Client: The target is a DUF4314 domain-containing protein from Actinomycetes, and the binder is a nanobody; each chain is numbered sequentially as shown.
Target sequence: MTPGQRVRLIATSYPYTTLRPGVLGTVAFVDDLGTVHVDWDTGSNLGLIPGEDSWETLPTEKPEK
Starting binder sequence: EVQLVESGGGLVQPGGSLRLSCAASGSTFGVIIMAWYRQAPGKGRELVAGIGFLGSTKYADSVKGRFTISRDNAKNTLYLQMNSLRPEDTAVYYCAFKVPTPGNERFVKYWGQGTLVTVSS

Folding the sequences together gives this model.
């Protein structure tokens, strides 16, 4: 994961989240634990834990041949 | 507000074992990530091990196979079982907890004060 990548949330392990599946966000950084910090479009900054949370990456650039 | 207290450090011979504990007090709803870090004199802080909300683990290569991280969510307590200790494991060990705020879900990181582990013959 790199800063600026767009992601769509599939599922989070945090039971009290306000996020819904399908919400979009932008990767801010990946920390030393491997946590993917995301600036969600809803305003949340909830991080994603590889192996516990699910997301998909979206194309962040226009298509090129 | 969360406060973290480490315990279990001490002096041990090479090849020995220690078990570190980190107990949390205060409101700990939704502690998502717990980790152990260490810092030897004159060196930078390094990650030792981390554990996620569902128990996924990550270890520094230098400790894999020797150290085991675990957590007890009912007690909000973090553990580090250290086996086959070596002199290069000598450091102050710190626990860290990452807790999201309920409203905006920002991680707030809390650090303990540290517990000294000395491995020497």
């Amino acid at each position: 994961m790199t800063p600026g990548q767009r992601v769509r949330l599939i599922a989070t392990s945090y039971p009290y989240t306000t996020l819904r599946p399908g919400v979009l966000g932008t990767v801010a950084f990946v920390d030393d634990l491997g946590t993917v910090h995301v600036d969600w479009d809803t305003g949340s900054n909830l991080g994603l834990i590889p192996g516990e949370d699910s997301w998909e990456t979206l194309p962040t650039e226009k298509p090129e041949k | 507000e969360v406060q973290l207290v480490e315990s279990g450090g001490g002096l041990v011979q090479p090849g020995g074992s220690l078990r570190l504990s980190c107990a949390a007090s205060g409101s700990t709803f939704g502690v998502i990530i717990m980790a152990w870090y260490r810092q030897a004199p004159g060196k930078g802080r390094e990650l030792v091990a981390g554990i996620g909300f569902l128990g996924s683990t990550k270890y520094a290569d230098s400790v894999k196979g020797r150290f085991t991280i675990s957590r007890d969510n009912a007690k909000n307590t973090l553990y580090l079982q250290m086996n086959s200790l070596r002199p290069e494991d000598t450091a102050v060990y710190y626990c860290a907890f990452k807790v999201p705020t309920p409203g905006n879900e920002r991680f707030v990181k809390y650090w303990g004060q540290g517990t000294l582990v000395t491995v020497s013959s």
The structures are computed models, and whether each change helps or hurts binding is likewise a computer prediction that no experiment has checked. The first candidate carries I32W in CDR1, G52R and L54H in CDR2, and F107S in CDR3. How does it compare with the template, here the starting design?

Consultant: It underperforms in silico, so the template stays as it is. In the template, the binder's Ile32 rests on the target's Tyr14 and Ile49, Leu54 lies against Ser13 and Glu52, and Phe107 covers Leu46. Gly52 only grazes Ile49 and Glu52. The model finds no reliable placement for the variant, so its new contacts can't be read. One possible factor is Ser107, which is small and polar where Phe107 meets a greasy leucine, but the four replacements aren't separated.

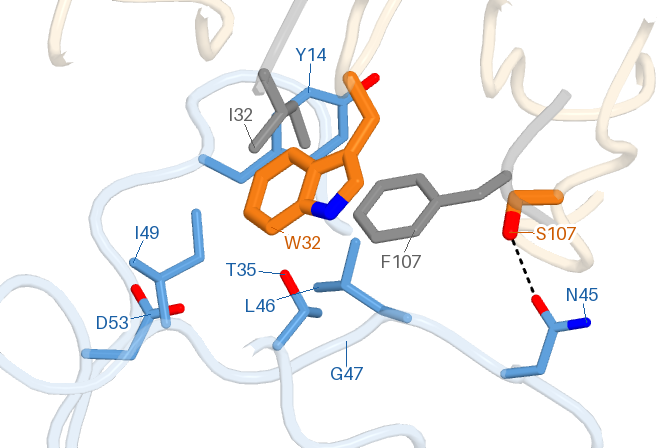
Close-up of I32W and F107S near the target's Tyr14, Leu46 and Ile49, with the old side chains gray, the new ones orange and the target's residues blue. Each close-up shows one of several predicted models, with close polar atoms joined by dashes; some don't hold up in repeat predictions, and the text doesn't count them.

Client: The next candidate stays within CDR2: G52K, F53Y, L54A and G55I. What happens?

Consultant: The set is predicted to be deleterious, and the template is unchanged. The backbones of Phe53, Leu54 and Gly55 all hydrogen-bond to the target's Glu52, while the Phe53 side chain sits on Pro15 and Leu54 on Ser13 and Glu52. With the replacements, the loop has no dependable modelled position. The shorter Ala54 may contribute by offering less surface for packing, though any of the four could be responsible.

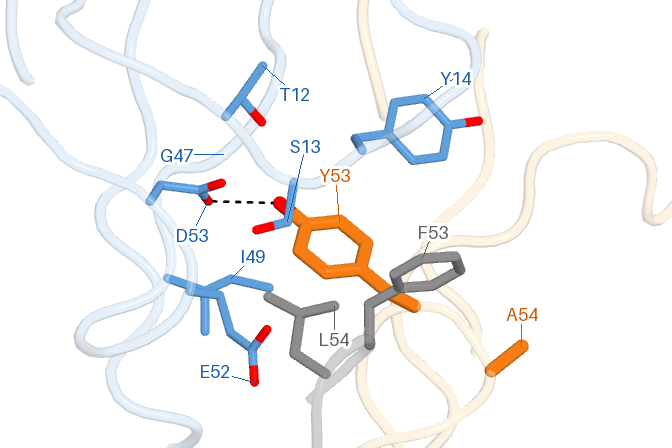
Close-up of F53Y and L54A with the target's Ser13, Tyr14 and Glu52.

Client: What does S56T, a single replacement in CDR2, do?

Consultant: By the model, this candidate is more likely to bind, and Thr56 joins the template. Ser56 hydrogen-bonds to the target's Glu52 through both backbone and side chain, and also lies against it. Thr56 keeps every one of those contacts. The contact pattern therefore doesn't explain the gain; it shows only that threonine preserves what serine does.

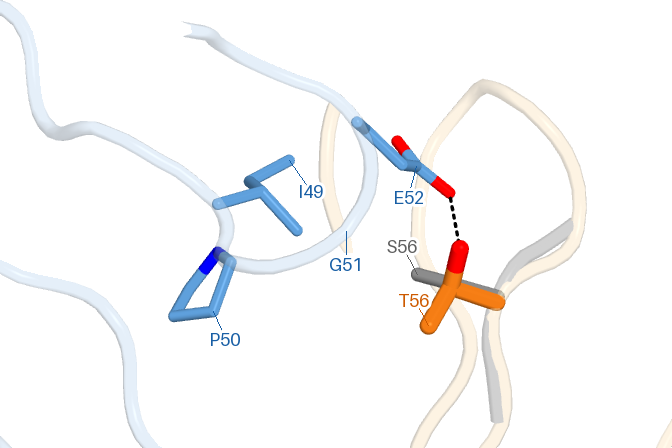
Close-up of S56T beside the target's Pro50, Gly51 and Glu52.

Client: Starting from that Thr56 template, a candidate combines I32L and I33L in CDR1, T56G in CDR2 and R106Y in CDR3. How does it fare?

Consultant: The modelled interaction gets much weaker, so none of these is kept. Ile32 touches the target's Tyr14 and Ile49, Ile33 touches Thr35 and Ile49, and Arg106 rests on Asn45. Thr56 holds Glu52. The variant's own contacts are too uncertain to describe. Glycine has no side chain to hydrogen-bond with Glu52, which plausibly hurts, but the candidate doesn't isolate that effect.

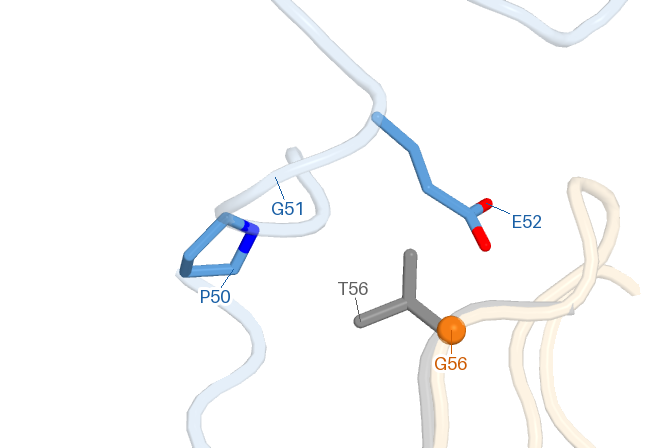
Close-up of T56G, with the variant laid onto the earlier design's pose, near the target's Pro50, Gly51 and Glu52.

Client: And F29G alone, in CDR1?

Consultant: It is predicted to be deleterious, and Phe29 remains in the template. Phe29 lies against the target's Tyr16, whereas Gly29 merely grazes it. Because this is a lone replacement, the drop belongs to it. The likely reason is that glycine has no side chain with which to make up for the lost aromatic contact.

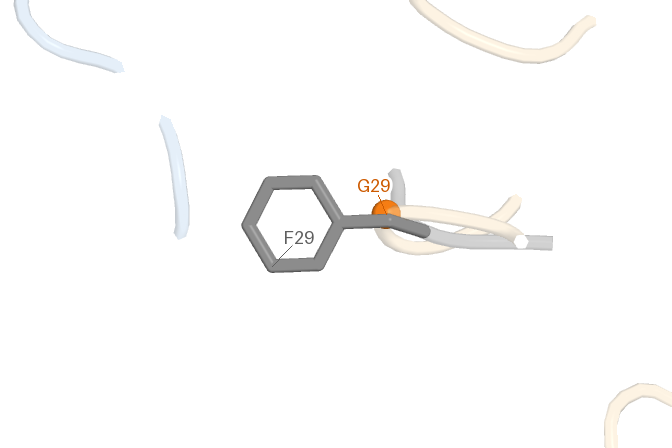
Close-up of F29G, with the old binder laid onto the new pose and no target residue close enough to be drawn.

Client: P100Y and E105Y put two tyrosines into CDR3. Do they improve the template?

Consultant: No, the pair underperforms in silico. Tyr100 keeps Pro100's contact with the target's Tyr14 and adds packing against Leu46 and a hydrogen bond to Ser44. At the other position, Glu105 hydrogen-bonds to Thr17, Thr18 and Ser44, and its side chain also reaches the backbone of Thr18. Tyr105 loses all of this and just brushes Asn45. Neutral tyrosine probably can't stand in for the acidic group there, and the gains at position 100 don't make up the difference.

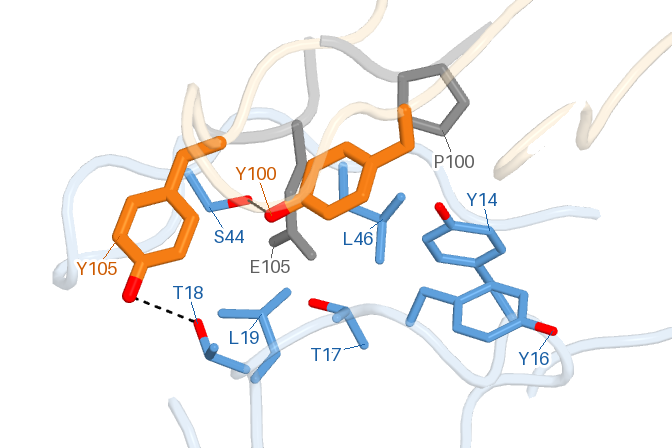
Close-up of P100Y and E105Y around the target's Tyr14, Thr17, Thr18, Ser44 and Leu46.

Client: The template still differs from the start only by S56T. What if it takes F29Y, F53H, N104S and R106Q, spread over all three CDRs?

Consultant: This candidate is far less likely to bind, by the model, and is set aside. Phe29 sits on the target's Tyr16 and Phe53 on Pro15. The backbone of Asn104 pairs with that of the target's Asn45, which Arg106 also covers. No trustworthy arrangement emerges for the variant. His53 is more polar than phenylalanine, which may suit Pro15 less well, but the blame can't be divided among the four.

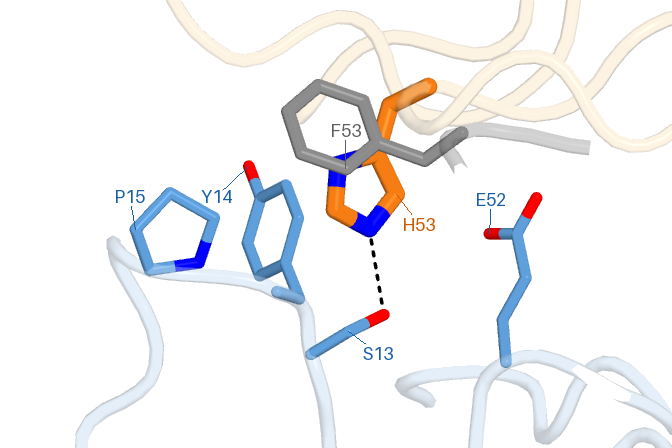
Close-up of F53H with the target's Ser13, Tyr14, Pro15 and Glu52.

Client: How about G52R, F53W and L54D in CDR2, together with N104Y in CDR3?

Consultant: The combination is predicted to be strongly deleterious, leaving the template alone. It alters three neighbouring CDR2 residues that lie close to the target's Glu52, plus Asn104, whose backbone bonds to Asn45. The replacement contacts can't be modelled with any assurance. Asp54 would bring a negative charge near the acidic Glu52, a plausible source of repulsion, though only one of several changes made at once.

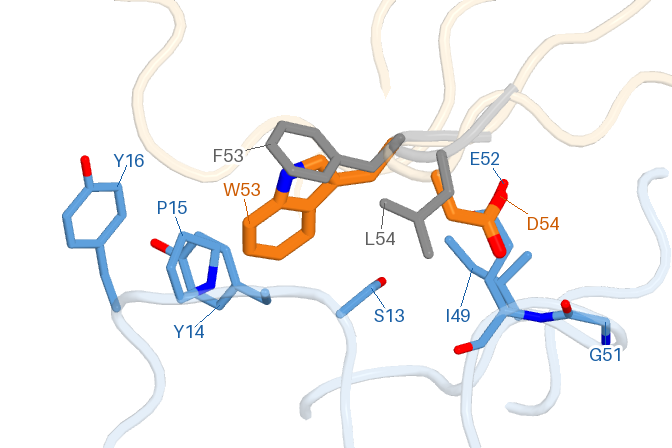
Close-up of F53W and L54D, with the variant laid onto the earlier design's pose, near the target's Ser13, Pro15 and Glu52.

Client: A milder-looking set is I33P in CDR1, L54I in CDR2, and E105D and R106K in CDR3. Does the template tolerate it?

Consultant: The modelled interaction becomes much weaker, so the template doesn't change. Ile33 starts out against the target's Thr35 and Ile49, Leu54 against Ser13 and Glu52, and Arg106 against Asn45. Glu105 holds the Thr17, Thr18 and Ser44 group. Where the new side chains go remains unclear. Asp105 keeps the negative charge but is shorter, so it may not reach the same partners; the other three replacements could matter as much.

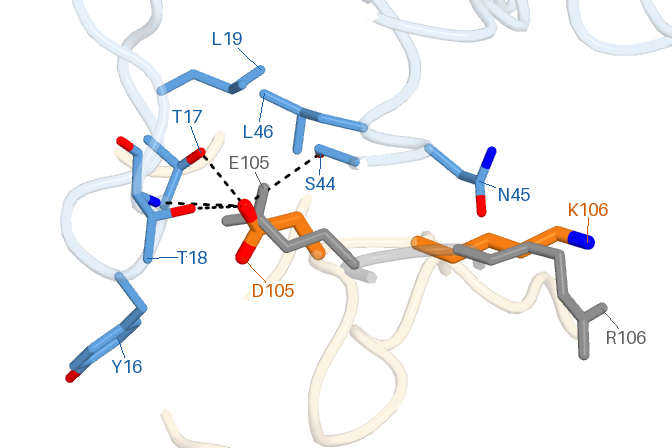
Close-up of E105D and R106K near the target's Thr17, Thr18, Ser44 and Asn45.

Client: Next come F53T in CDR2 and N104Q, E105W and F107D in CDR3. What is the prediction?

Consultant: Far worse than the template, which is retained. Phe107 now rests on the target's Thr35, His37, Leu46 and Gly47, a broader contact than in the starting design. Glu105 makes its hydrogen bonds alongside, and Phe53 covers Pro15. The model can't place the altered binder securely. Asp107 would set a charge against greasy Leu46, which is one likely problem, but the candidate doesn't show which replacement costs most.

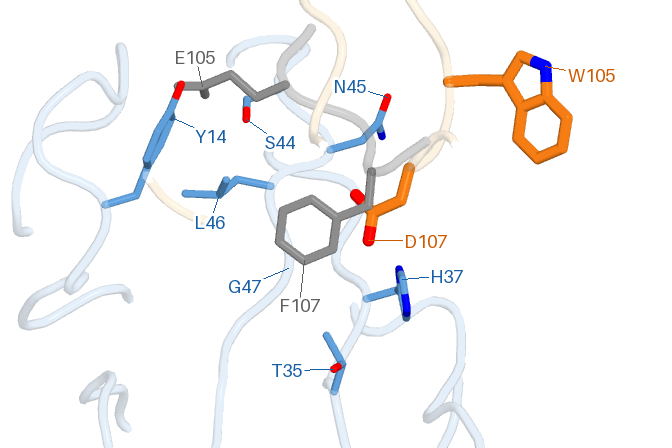
Close-up of E105W and F107D, with the variant laid onto the earlier design's pose, near the target's His37, Ser44 and Leu46.

Client: Another four-part candidate has F29S in CDR1 and K98E, F107L and K109R in CDR3. How does it rank?

Consultant: It outperforms the template in silico, and all four replacements are carried forward. Ser29 gives up Phe29's contact with the target's Tyr16 but hydrogen-bonds to Tyr14. Lys98 had a salt bridge with Asp31; Glu98 instead puts a like charge near Asp31, while touching Leu33 and hydrogen-bonding to Thr35. Leu107 keeps contact with His37 and Gly47 only. Arg109 forms salt bridges with Asp31 and Asp32, where Lys109 had no lasting contact. Binder Lys58 loses its hold on Asp32 and Leu33. The new charge pairing at Arg109 may outweigh the losses, but the gain belongs to the set.

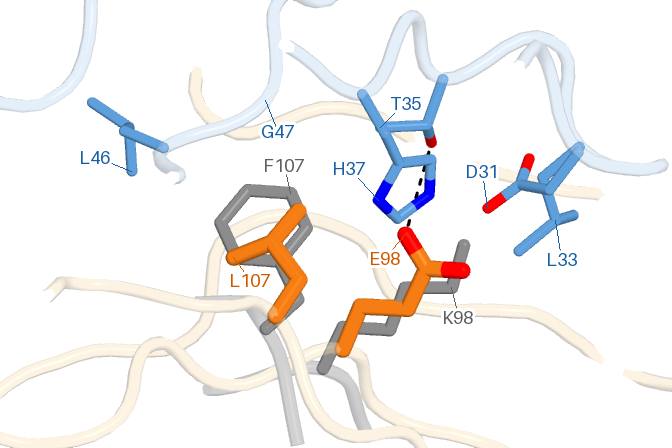
Close-up of K98E and F107L around the target's Asp31, Leu33, Thr35 and His37.

Client: On this updated template, what do T28I in CDR1 and K58R in CDR2 do?

Consultant: They are predicted to be beneficial together, and both enter the template. Residue 28 has no lasting target contact before or after. Lys58 only skims the target's Asp32, Leu33 and Gly34, whereas the Arg58 side chain hydrogen-bonds to the backbone of Leu33. Elsewhere, the binder's Ile32 and Pro100 both gain contact with Leu46, and Phe53 with Tyr14. Arg58's firmer hold is a reasonable partial explanation, though T28I isn't tested apart from it.

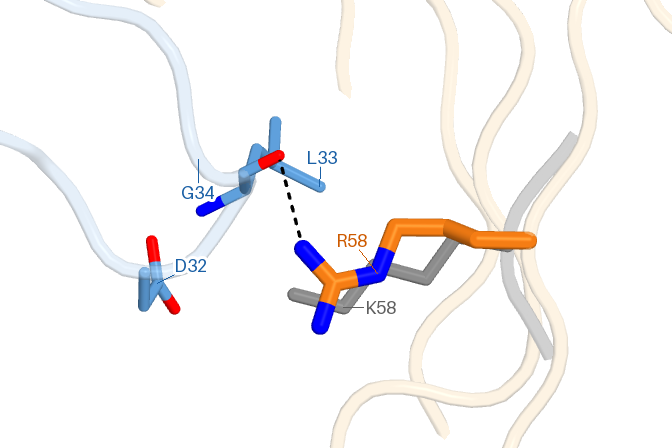
Close-up of K58R with the target's Asp32, Leu33 and Gly34.

Client: G52P in CDR2 and E98S in CDR3 come next. Is either worth adding?

Consultant: Not as a pair: the candidate is far less likely to bind, by the model. Gly52 barely meets the target's Ile49 and Glu52. Glu98 touches Leu33 and hydrogen-bonds to Thr35, despite sitting near the like-charged Asp31. The variant yields no dependable set of contacts. Ser98 is shorter and may fail to reach Thr35, but G52P could equally be the cause. The template stays put.

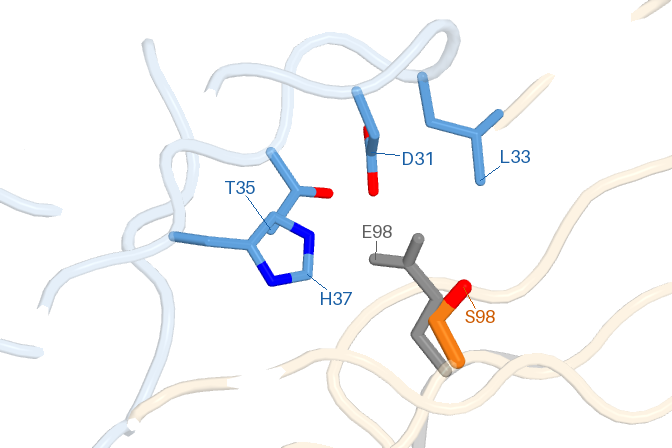
Close-up of E98S, with the variant laid onto the earlier design's pose, near the target's Asp31, Leu33 and Thr35.

Client: What does E105T do by itself in CDR3?

Consultant: On its own it is predicted to be strongly deleterious, so Glu105 stays. Glu105 hydrogen-bonds to the target's Thr17, Thr18 and Ser44 and rests on Thr17 and Leu46. Thr105 just brushes Asn45. Nearby, the binder's Pro100 loses Leu46 and Asn104 loses its hydrogen bonds to Asn45; a new salt bridge from Arg106 to Asp39 doesn't compensate. Threonine is shorter and uncharged, which probably explains why it can't replace glutamate.

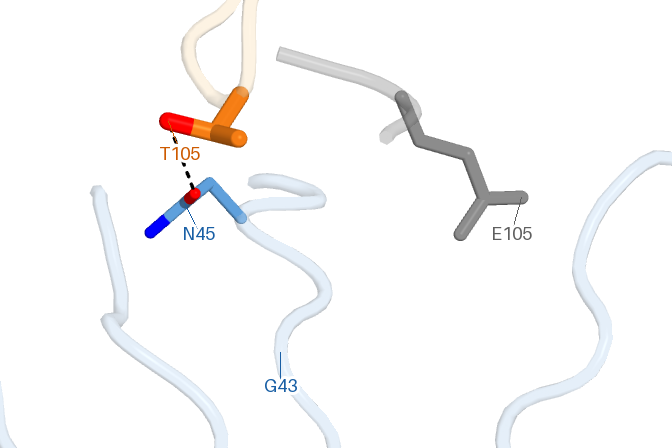
Close-up of E105T, with the old binder laid onto the new pose, near the target's Gly43 and Asn45.

Client: And G52R in CDR2 with E105Y in CDR3?

Consultant: The modelled interaction weakens greatly, and the template is kept. Gly52 makes only slight contact with the target, while Glu105 supplies the hydrogen bonds to Thr17, Thr18 and Ser44. The new positions of Arg52 and Tyr105 can't be read with confidence. Losing the acidic group at 105 is a likely contributor, although the added bulk and charge at 52 may also count.

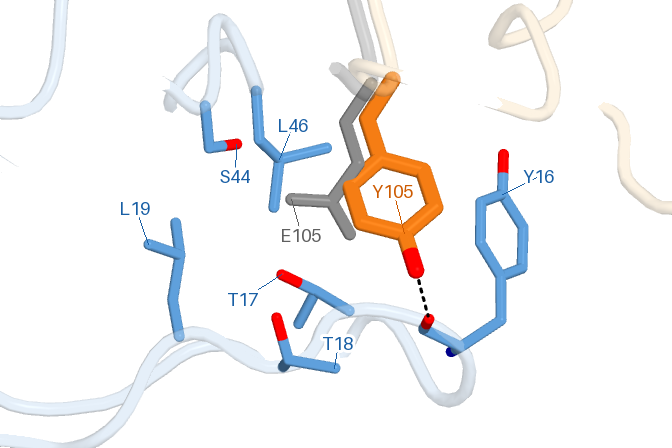
Close-up of E105Y around the target's Thr17, Thr18, Ser44 and Leu46.

Client: The next candidate has I32M in CDR1, R58K in CDR2, and V99I and G103Y in CDR3. Where does it land?

Consultant: Ahead of the template: the set is predicted to be beneficial, and all four replacements are adopted. Met32 keeps Ile32's contacts with the target's Tyr14, Leu46 and Ile49. The Lys58 side chain retains the hydrogen bond to the backbone of Leu33. Residues 99 and 103 have no lasting target contact in either version. The one recorded gain is a hydrogen bond from the backbone of the binder's Gly30 to Tyr14. That may help, but the contacts don't show which replacement brings it about.

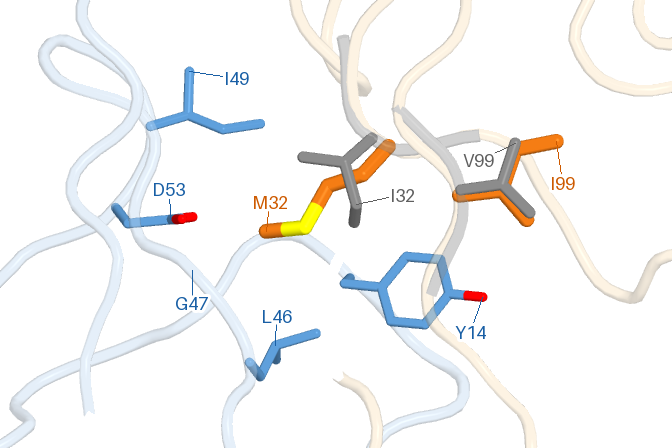
Close-up of I32M and V99I near the target's Tyr14, Leu46 and Ile49.

Client: With those in place, what follows from G55Q in CDR2 and E105G in CDR3?

Consultant: The candidate falls far behind the template in silico. Gln55 preserves Gly55's backbone hydrogen bond to the target's Glu52. Glu105, however, bonds to Thr17, Ser44 and the backbone of Thr18, and Gly105 only grazes Asn45 and Leu46. A new backbone hydrogen bond from the binder's Asn104 to Ser44 isn't enough. The missing acidic side chain looks the likelier cause, though Gln55 isn't cleared. Neither replacement is kept.

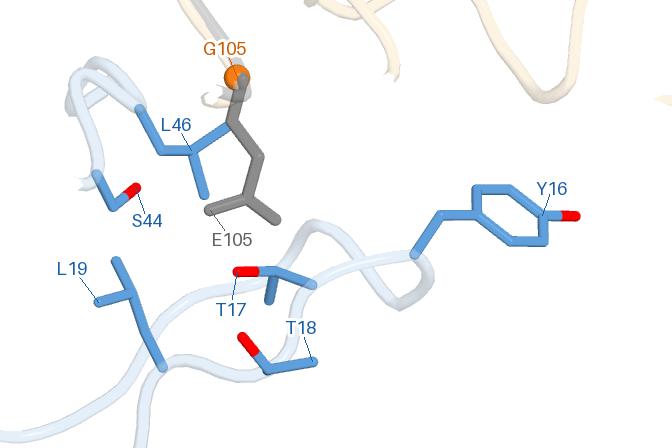
Close-up of E105G with the target's Thr17, Thr18, Ser44 and Leu46.

Client: Does G30R in CDR1 with P100K in CDR3 do any better against the same template?

Consultant: No, the two are predicted to be strongly deleterious together. Gly30's backbone hydrogen bond to the target's Tyr14 disappears, and Arg30 lies against Tyr16 instead. Lys100 still touches Tyr14 and Leu46, as Pro100 does, while the binder's Leu107 loses His37. Both replacements add positive charge without gaining an acidic partner, which may be part of the cost. The template is unchanged.

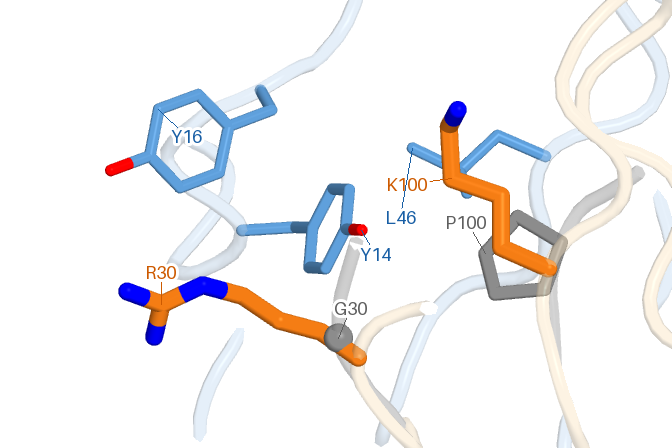
Close-up of G30R and P100K with the target's Tyr14, Tyr16 and Leu46.

Client: What about F53L and G55D in CDR2 with P100A and E105G in CDR3?

Consultant: By the model, this candidate is far less likely to bind, and the template stands. Phe53 covers the target's Tyr14 and Pro15, Gly55 bonds to Glu52 through its backbone, and Pro100 meets Tyr14 and Leu46. Glu105 makes its usual hydrogen bonds. The variant has no settled modelled interface. Removing Glu105's acidic side chain is again a probable factor, but the other three changes can't be excluded.

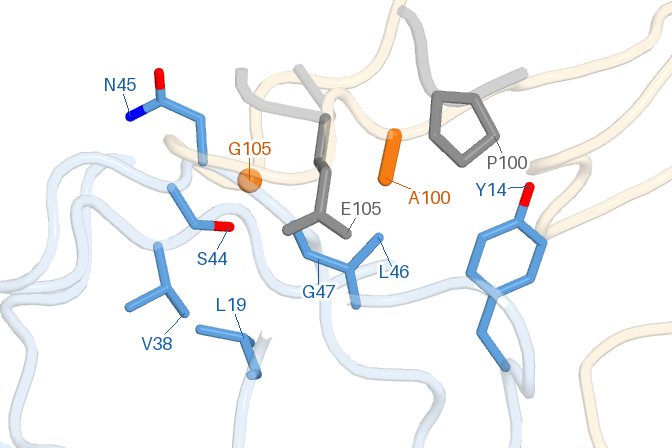
Close-up of P100A and E105G, with the variant laid onto the earlier design's pose, near the target's Tyr14, Ser44 and Leu46.

Client: Which candidate is the overall best?

Consultant: The one that brought in I32M, R58K, V99I and G103Y, on top of S56T, F29S, K98E, F107L, K109R and T28I. Position 58 is back to its original lysine. This design is predicted to bind far better than the start.
Final binder sequence: EVQLVESGGGLVQPGGSLRLSCAASGSISGVMIMAWYRQAPGKGRELVAGIGFLGTTKYADSVKGRFTISRDNAKNTLYLQMNSLRPEDTAVYYCAFEIPTPYNERLVRYWGQGTLVTVSS

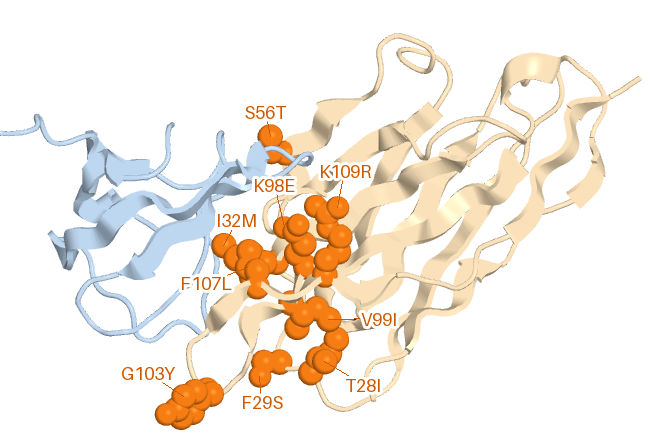
The whole final complex, with the target pale blue, the binder pale orange and the side chains that differ from the start shown as orange spheres.

Client: So what does this target want from a binder?

Consultant: The predictions favor glutamate at 105 most clearly. It serves the target's Thr17, Thr18 and Ser44, threonine alone costs a great deal, and every candidate with tyrosine, tryptophan, aspartate or glycine there also ranks lower. At 56, a side chain that can hydrogen-bond to Glu52 is favored, with threonine ahead of serine.

Greasy side chains suit the patch around Tyr14, Pro15, Leu46 and Ile49: methionine or isoleucine at 32, phenylalanine at 53 and proline at 100. Leucine at 107 is also accepted, beside His37. Candidates with a polar or charged residue at 107 do poorly, but always alongside other changes. At 29, glycine is a poor choice, while serine is acceptable within a successful set.

Near Asp31 and Asp32, arginine at 109 offers matching charge, and lysine or arginine at 58 can hold the backbone of Leu33. Glutamate at 98 is accepted despite its like charge near Asp31, so its own value is unsettled.

It seems prudent to leave Gly52, Leu54, Gly55 and Asn104 alone, since every candidate that changes them ranks lower. That advice is tentative, because none of those positions is tested by itself.